Designing a nanobody against a molybdopterin synthase sulfur carrier

Our target is the sulfur carrier subunit of molybdopterin synthase from Opitutae, a small protein that delivers sulfur during molybdenum cofactor synthesis. The site spans a strand, the loop after it and a neighbouring helix, and it mixes acidic and hydrophobic side chains with a lysine.

Here is the target: MQITFRYTSQLATAAGAAEEMVEVENGSSLVDLLRDLAAKHDTDFSKFVVDKDGNVAPTLVVAVNGSQVSFEELVSLDKDSEVMLITPMSGG

Here is our starting nanobody: QVQLQESGGGLVQPGGSLRLSCAASGDISSFYSMGWYRQSPGKQRELVATIYKGGLIEHVYSVKGRFTISRENAKNAWYLQMNSLKPEDTGVYYCHAGSIGSPESWGQGTQVTVSS

A model of the two together, with the target as the first chain:
């Protein structure tokens, strides 16, 4: 399946693009995909996505097809989706 | 120490198909990516396709839609299905694994030749 990641502000700058379209195995976990995305990019990007333990960064807001998701439960993607990654402003 | 072994290369006509296999001898749980690179004569080794541990897949643009990467985690194996082969796909194909904090792993390479 195809996933479109959309980036805001600092993430877009670090990625060098406002969005990234990737192919993904069906039924993949959103948390695992965020870890993959972080591993694909450098530390200027990955520091906003995962913490040092590989968990989703507590300050990252994630929306799937326009609806914010919570990582208290397993989130699996089983169809083409748009995933927006939003970093809150943290100082100047 | 993990060792990677490729198989499935060969000589094929343009428009033909080949399936490459990579078998890993050891624990692959530390790998963040498993993939394929190729090197054509006189060129640098280039990424062909990779699959990340969580299921994210990348292909270089020139093979997108023609090549499909897949894996069998229970067999410590990943595969490259190559369809609609072109002469420019000729080269030595290497399986590759990336690991955080450890040296990357490479296979020995398998020759793929696409010629009339």
């Amino acid at each position: 399946m195809q996933i479109t990641f959309r980036y805001t502000s600092q993430l877009a700058t670090a990625a060098g693009a406002a969005e990234e379209m990737v192919e993904v195995e069906n039924g993949s976990s959103l948390v695992d995909l965020l870890r993959d995305l972080a591993a694909k990019h450098d530390t200027d990007f990955s520091k906003f996505v995962v913490d040092k333990d590989g968990n989703v960064a507590p300050t990252l807001v994630v929306a799937v097809n326009g609806s914010q998701v919570s990582f208290e439960e397993l989130v699996s993607l089983d169809k083409d989706s748009e995933v927006m990654l939003i970093t809150p402003m943290s100082g100047g | 120490q993990v060792q990677l072994q490729e198989s499935g290369g060969g000589l094929v006509q343009p428009g033909g198909s080949l399936r490459l296999s990579c078998a890993a001898s050891g624990d692959i749980s530390s790998f963040y990516s498993m993939g394929w690179y190729r090197q054509s004569p006189g060129k640098q080794r280039e990424l062909v396709a990779t699959i990340y541990k969580g299921g994210l897949i990348e292909h270089v643009y020139s093979v997108k839609g023609r090549f499909t990467i897949s894996r069998e985690n229970a067999k410590n194996a990943w595969y490259l299905q190559m369809n609609s082969l072109k002469p420019e796909d000729t080269g030595v194909y290497y399986c590759h694994a990336g690991s955080i904090g450890s040296p990357e792993s490479w296979g020995q390479g398998t020759q793929v030749t696409v010629s009339s």

All structures and outcomes are computed, so experiments might tell a different story. Residues are numbered sequentially along each chain, without an antibody numbering scheme.

At the start, the binder engages mainly through its CDR2 loop. Its Gly55 and Ile57 pair backbones with target Glu25 and Glu23, while the backbone from Gly54 to Leu56 hydrogen-bonds to target Asp36. Its Tyr52 lies against the helix, and Leu56 reaches between helix and strand. Each trial mutates the best binder so far, which I call the template.

Trial 1 makes Ile51Thr and Leu56Glu in CDR2, and the predicted verdict on binding is much worse. In the template, Ile51 touches target Glu25, and Leu56 sits against target Val22, Asp36 and Leu37. The variant cannot be placed reliably, but a carboxylate seems ill suited to a greasy spot beside an aspartate.

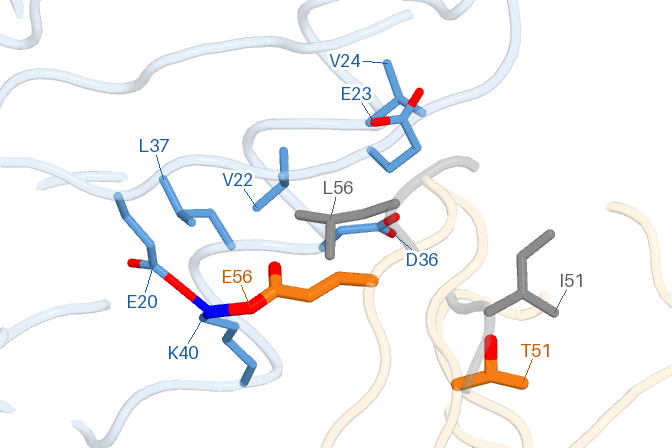
Leu56Glu and Ile51Thr with target Val22, Asp36 and Leu37, showing old side chains in gray, new ones in orange and target residues in blue. Here and below, any dashes link polar atoms that lie close in one sampled model; the text counts only contacts that most of the models share.

Should we make Tyr52Asn and Gly54Lys, as in trial 2, recognition is expected to deteriorate sharply. Tyr52 covers target Asp36, Ala39 and Lys40, and the Gly54 backbone bonds to target Ser28 and Asp36. No convincing complex emerges, perhaps because asparagine covers less helix or lysine crowds the turn.

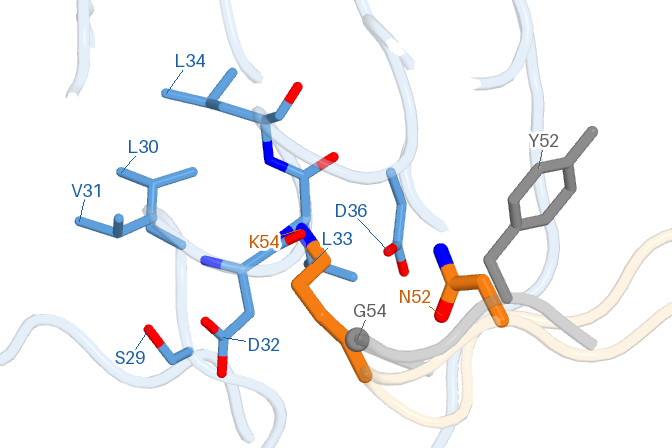
Gly54Lys and Tyr52Asn laid onto the template's pose, with target Asp32, Leu33 and Asp36.

Trial 3, Ser30Arg in CDR1 with Gly98Glu in CDR3, gives what is probably a better binder, by prediction. Neither position holds a steady contact with the target before or after, so the contacts don't explain it. Both mutations enter the template.

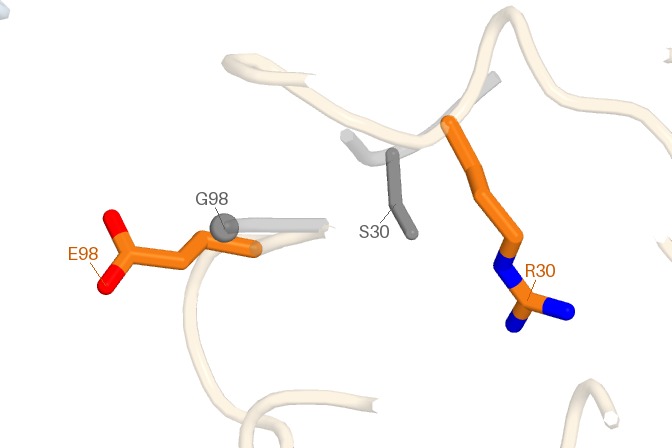
Ser30Arg and Gly98Glu, with no target residue near enough to draw.

Following Tyr52Asn and Ile57His in trial 4, the target is predicted to be bound far worse than by the template. The ring on the helix goes, along with the isoleucine resting on target Glu23. With the new arrangement uncertain, we cannot divide the blame.

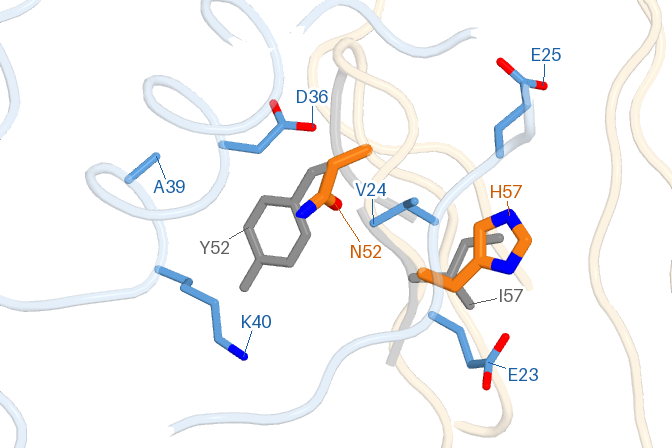
Ile57His and Tyr52Asn with target Glu23, Asp36, Ala39 and Lys40.

For Gly55Ile and Ile57Lys, trial 5, the computed verdict is a large loss. Both positions pair with the target's backbone in the template, and the variant finds no dependable fit. A branched side chain at 55 may obstruct that close approach.

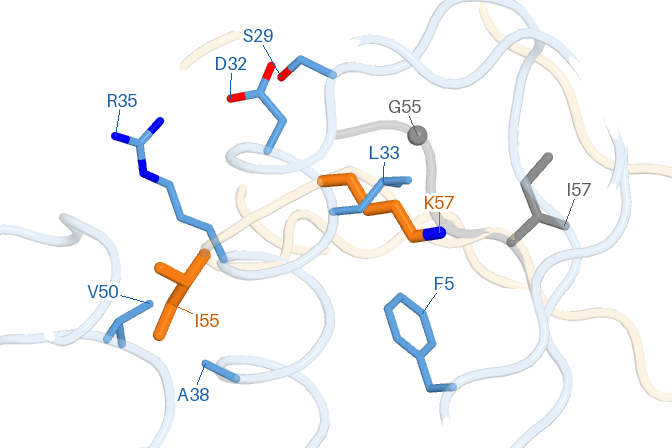
Gly55Ile and Ile57Lys overlaid on the template's pose, with target Ser29, Asp32 and Leu33.

If we make Gly54Arg and Gly55Pro, in trial 6, modelled recognition deteriorates badly. Both glycines offer their backbones to target Asp36. The new geometry is unresolved, but proline lacks an amide hydrogen and restricts the backbone, either of which could upset this turn.

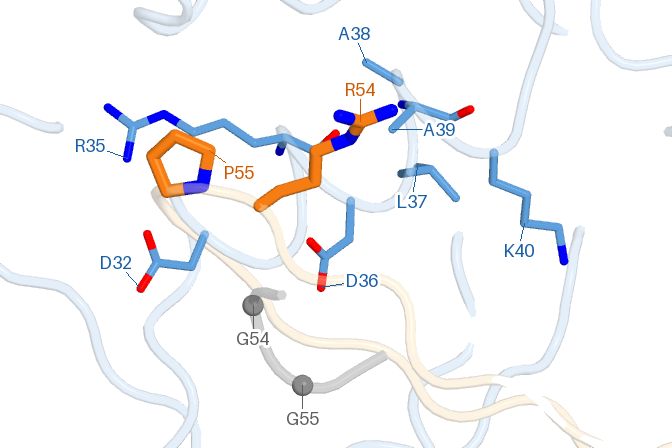
Gly55Pro and Gly54Arg laid onto the template's pose, with target Asp32, Arg35 and Asp36.

Trial 7, Tyr52Ser with Lys53Asp, is predicted to be a much worse binder. Serine hydrogen-bonds to target Asp36 but gives up Ala39 and Lys40. Binder Gly55 and Leu56 lose their bonds to Asp36, and Leu56 leaves target Leu37, although Ile57 gains target Val24. Position 53 only grazes Asp36 either way, but an acid there may be repelled. One new hydrogen bond apparently cannot pay for all that.

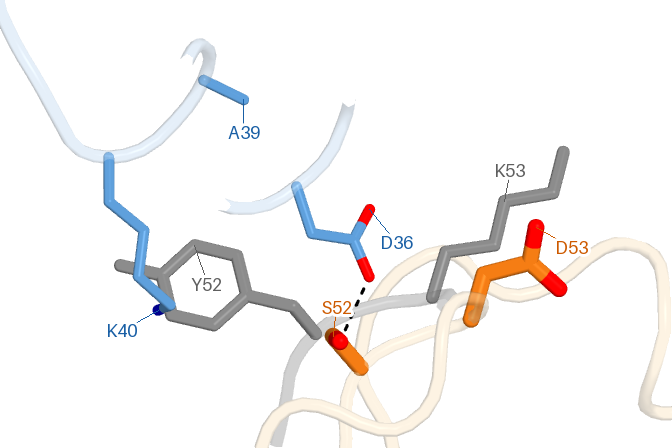
Tyr52Ser and Lys53Asp with target Asp36, Ala39 and Lys40.

After Tyr32Leu in CDR1 and Glu58Arg in CDR2, trial 8, we expect weaker binding than the template's. Position 32 just brushes target Ala39 in both. The likelier cause is at 58, where glutamate forms a salt bridge with target Lys40. Arginine ends the like-charge pairing with nearby target Glu20, but forfeits the bridge.

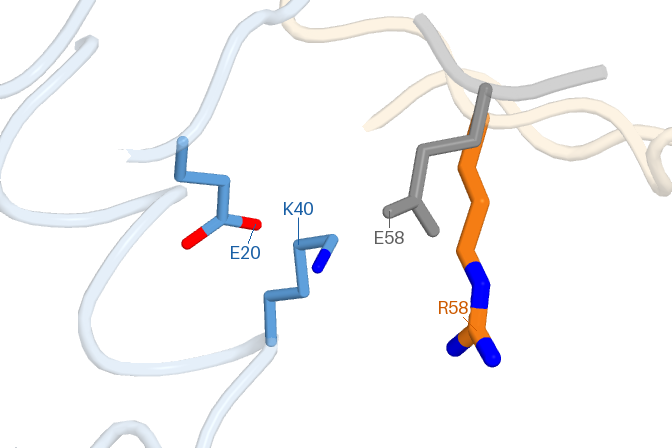
Glu58Arg with target Glu20 and Lys40.

In trial 9, Tyr52His and Leu56Lys, the predicted verdict is much worse, and the binder has no settled position. A smaller ring replaces the one on the helix, and a charge replaces the leucine on target Val22 and Leu37. Both charges have now fared poorly at 56, though neither was tested alone.

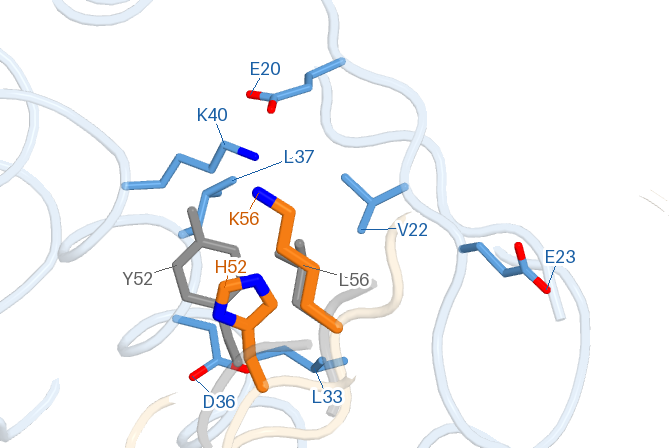
Leu56Lys and Tyr52His with target Val22, Asp36, Leu37 and Lys40.

Should Tyr52Met and Gly55Leu be made, as in trial 10, computed recognition falls steeply. We have no trustworthy new contacts. Flexible methionine may be a poor substitute for a flat ring, and leucine may crowd the backbone bonds to target Glu25 and Asp36.

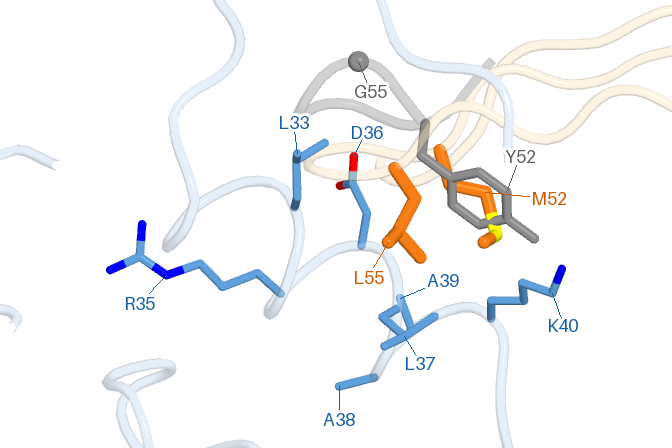
Gly55Leu and Tyr52Met overlaid on the template's pose, with target Asp36, Ala39 and Lys40.

Trial 11, Ser33Leu in CDR1 with Ile57Lys, comes out as a better predicted binder. Position 33 makes no lasting target contact either way. Lysine keeps the backbone bond and packing with target Glu23, and binder Leu56 gains target Val24. Positive charge plausibly suits this acidic stretch. Both mutations are kept, and Gly55Ile becomes the main suspect in trial 5.

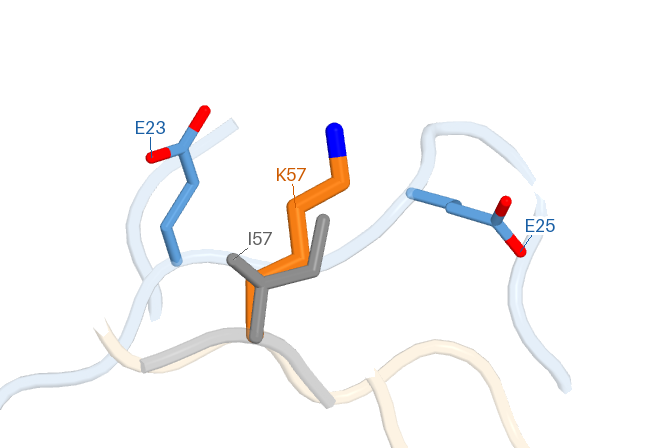
Ile57Lys with target Glu23 and Glu25.

Following Lys53Asn and Leu56Val in trial 12, modelled binding is far below the template's. Position 53 still only skims target Asp36. Valine retains target Val22, Val24 and Asp36 but no longer reaches Leu37. Its shorter, beta-branched shape may fit less well, though that is a small contact change for so large a drop.

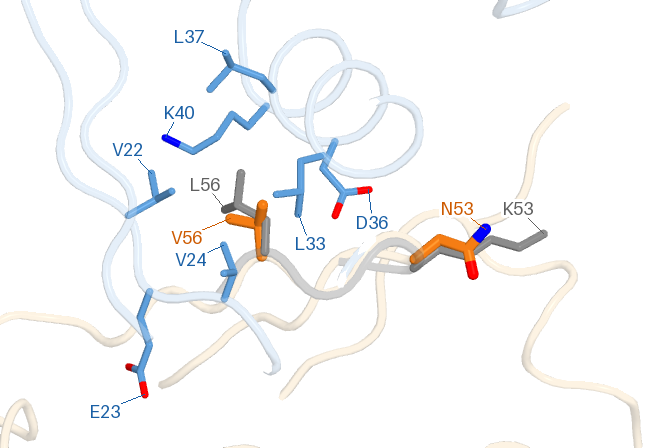
Leu56Val and Lys53Asn with target Val22, Val24, Asp36 and Leu37.

On Gly55Lys and Lys57Asn, trial 13, the computed verdict is greatly worsened binding. These positions hold the backbone pairing with target Glu25 and Glu23, and the variant cannot be confidently located. Losing the glycine is again a plausible cause.

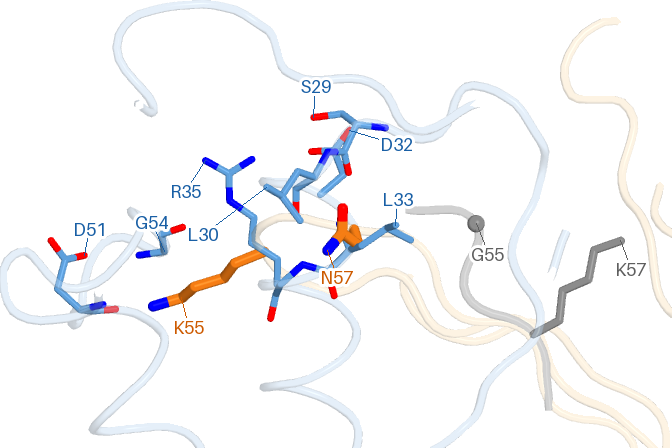
Gly55Lys and Lys57Asn laid onto the template's pose, with target Ser29, Asp32 and Leu33.

If we introduce Gly54Tyr and Gly55Tyr, in trial 14, recognition is predicted to deteriorate severely. Tyr54 lies against target Asp32, Arg35 and Asp36, while Tyr55 touches target Val24, Ser28, Ser29, Asp32 and Leu33. Yet the backbone bonds to target Ser28 and Glu25 disappear, and binder Ile51, Leu56 and Lys57 lose their packing on target Glu25, Val24 and Glu23. The rings seem to gain contacts by prying the loop off the strand.

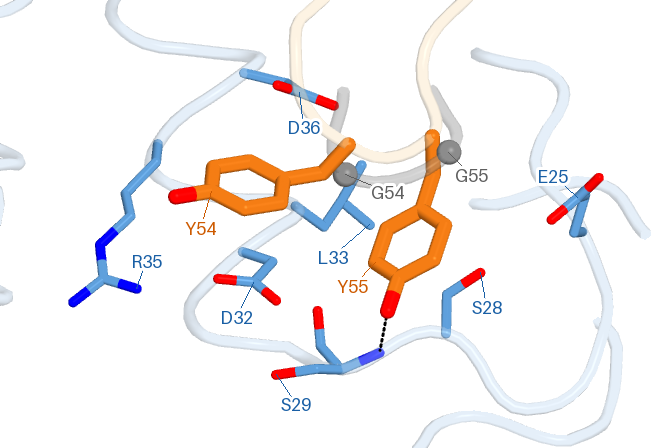
Gly55Tyr and Gly54Tyr with target Glu25, Ser28, Ser29, Asp32 and Asp36.

Trial 15, Lys53Ile with Gly54Ser, is expected to be a far poorer binder. Both positions adjoin target Asp36 in the template, and the variant's placement is unclear. Even serine may be too much for this turn, although the isoleucine could also be responsible.

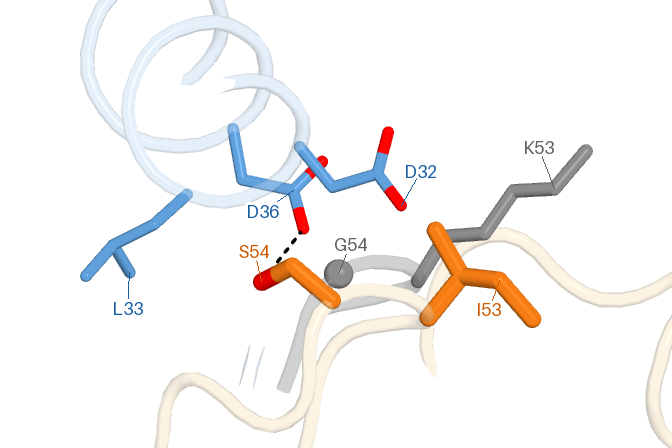
Gly54Ser and Lys53Ile with target Asp32, Leu33 and Asp36.

After Tyr52Ile and Leu56Ile, trial 16, the target is predicted to be held much more weakly than by the template. The old residues cover the helix and target Val22 and Val24, while the new ones yield no reliable complex. Both replacements are hydrophobic, which suggests that shape matters too.

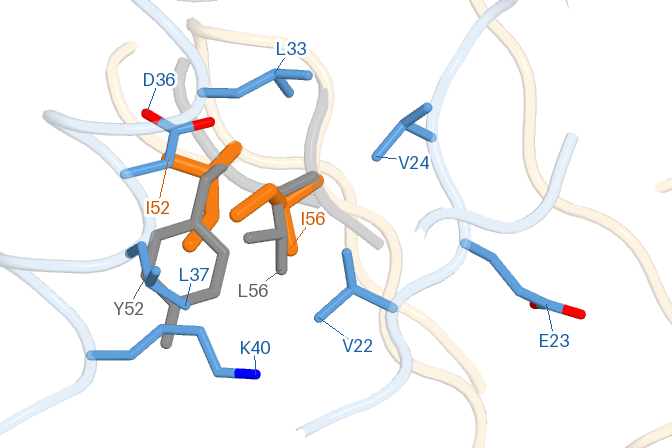
Leu56Ile and Tyr52Ile with target Val22, Val24, Asp36 and Lys40.

For trial 17, Lys57Tyr with Ile100Pro in CDR3, the predicted verdict is improved binding. Tyrosine keeps the backbone bond to target Glu23 and extends its packing from Glu23 to Val24 and Glu25. Meanwhile, binder Leu56 loses target Leu37, Arg71 loses its packing on target Glu25, and Glu58 is no longer near target Glu20. Position 100 never steadily touches the target, so the ring is a tempting explanation, but proline could contribute indirectly. Both mutations are kept.

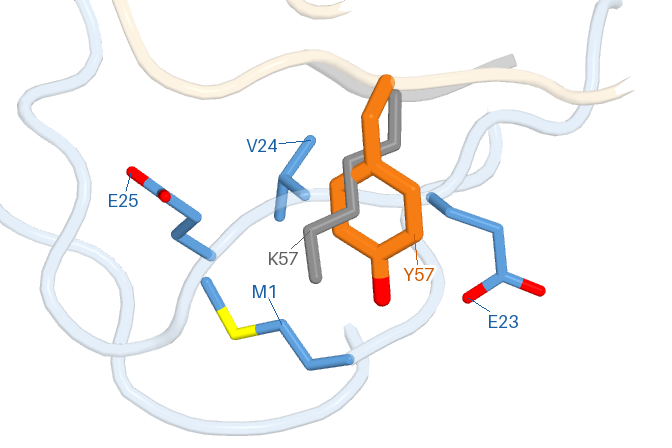
Lys57Tyr with target Met1, Glu23, Val24 and Glu25.

That gives us the best design overall, predicted to bind far better than the start. It carries Ser30Arg, Ser33Leu, Ile57Tyr, Gly98Glu and Ile100Pro.

Here is its sequence: QVQLQESGGGLVQPGGSLRLSCAASGDISRFYLMGWYRQSPGKQRELVATIYKGGLYEHVYSVKGRFTISRENAKNAWYLQMNSLKPEDTGVYYCHAESPGSPESWGQGTQVTVSS

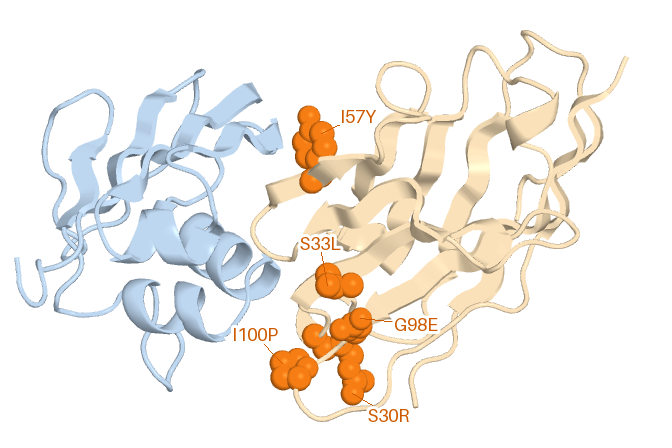
The final complex, with the target in pale blue, the binder in pale orange and side chains that differ from the start as orange spheres.

So what does this target want? Because mutations came in pairs, the lessons for single positions are inferences. The predictions favor a CDR2 whose backbone pairs with target Glu23 and Glu25 and hydrogen-bonds to Asp36, with glycines at binder positions 54 and 55. They favor tyrosine at 52 against the helix and leucine at 56 against target Val22 and Val24. Position 57 has more freedom, accepting isoleucine, lysine or, in the best design, tyrosine.

Around that core, the favored design keeps binder Tyr32 on target Ala39 and Ile51 on target Glu25, with salt bridges from Glu58 to target Lys40 and from framework Arg71 to target Glu25. The predictions argue against side chains at 54 or 55, replacing the tyrosine at 52, charge or beta-branching at 56, and reversing the charge at 58.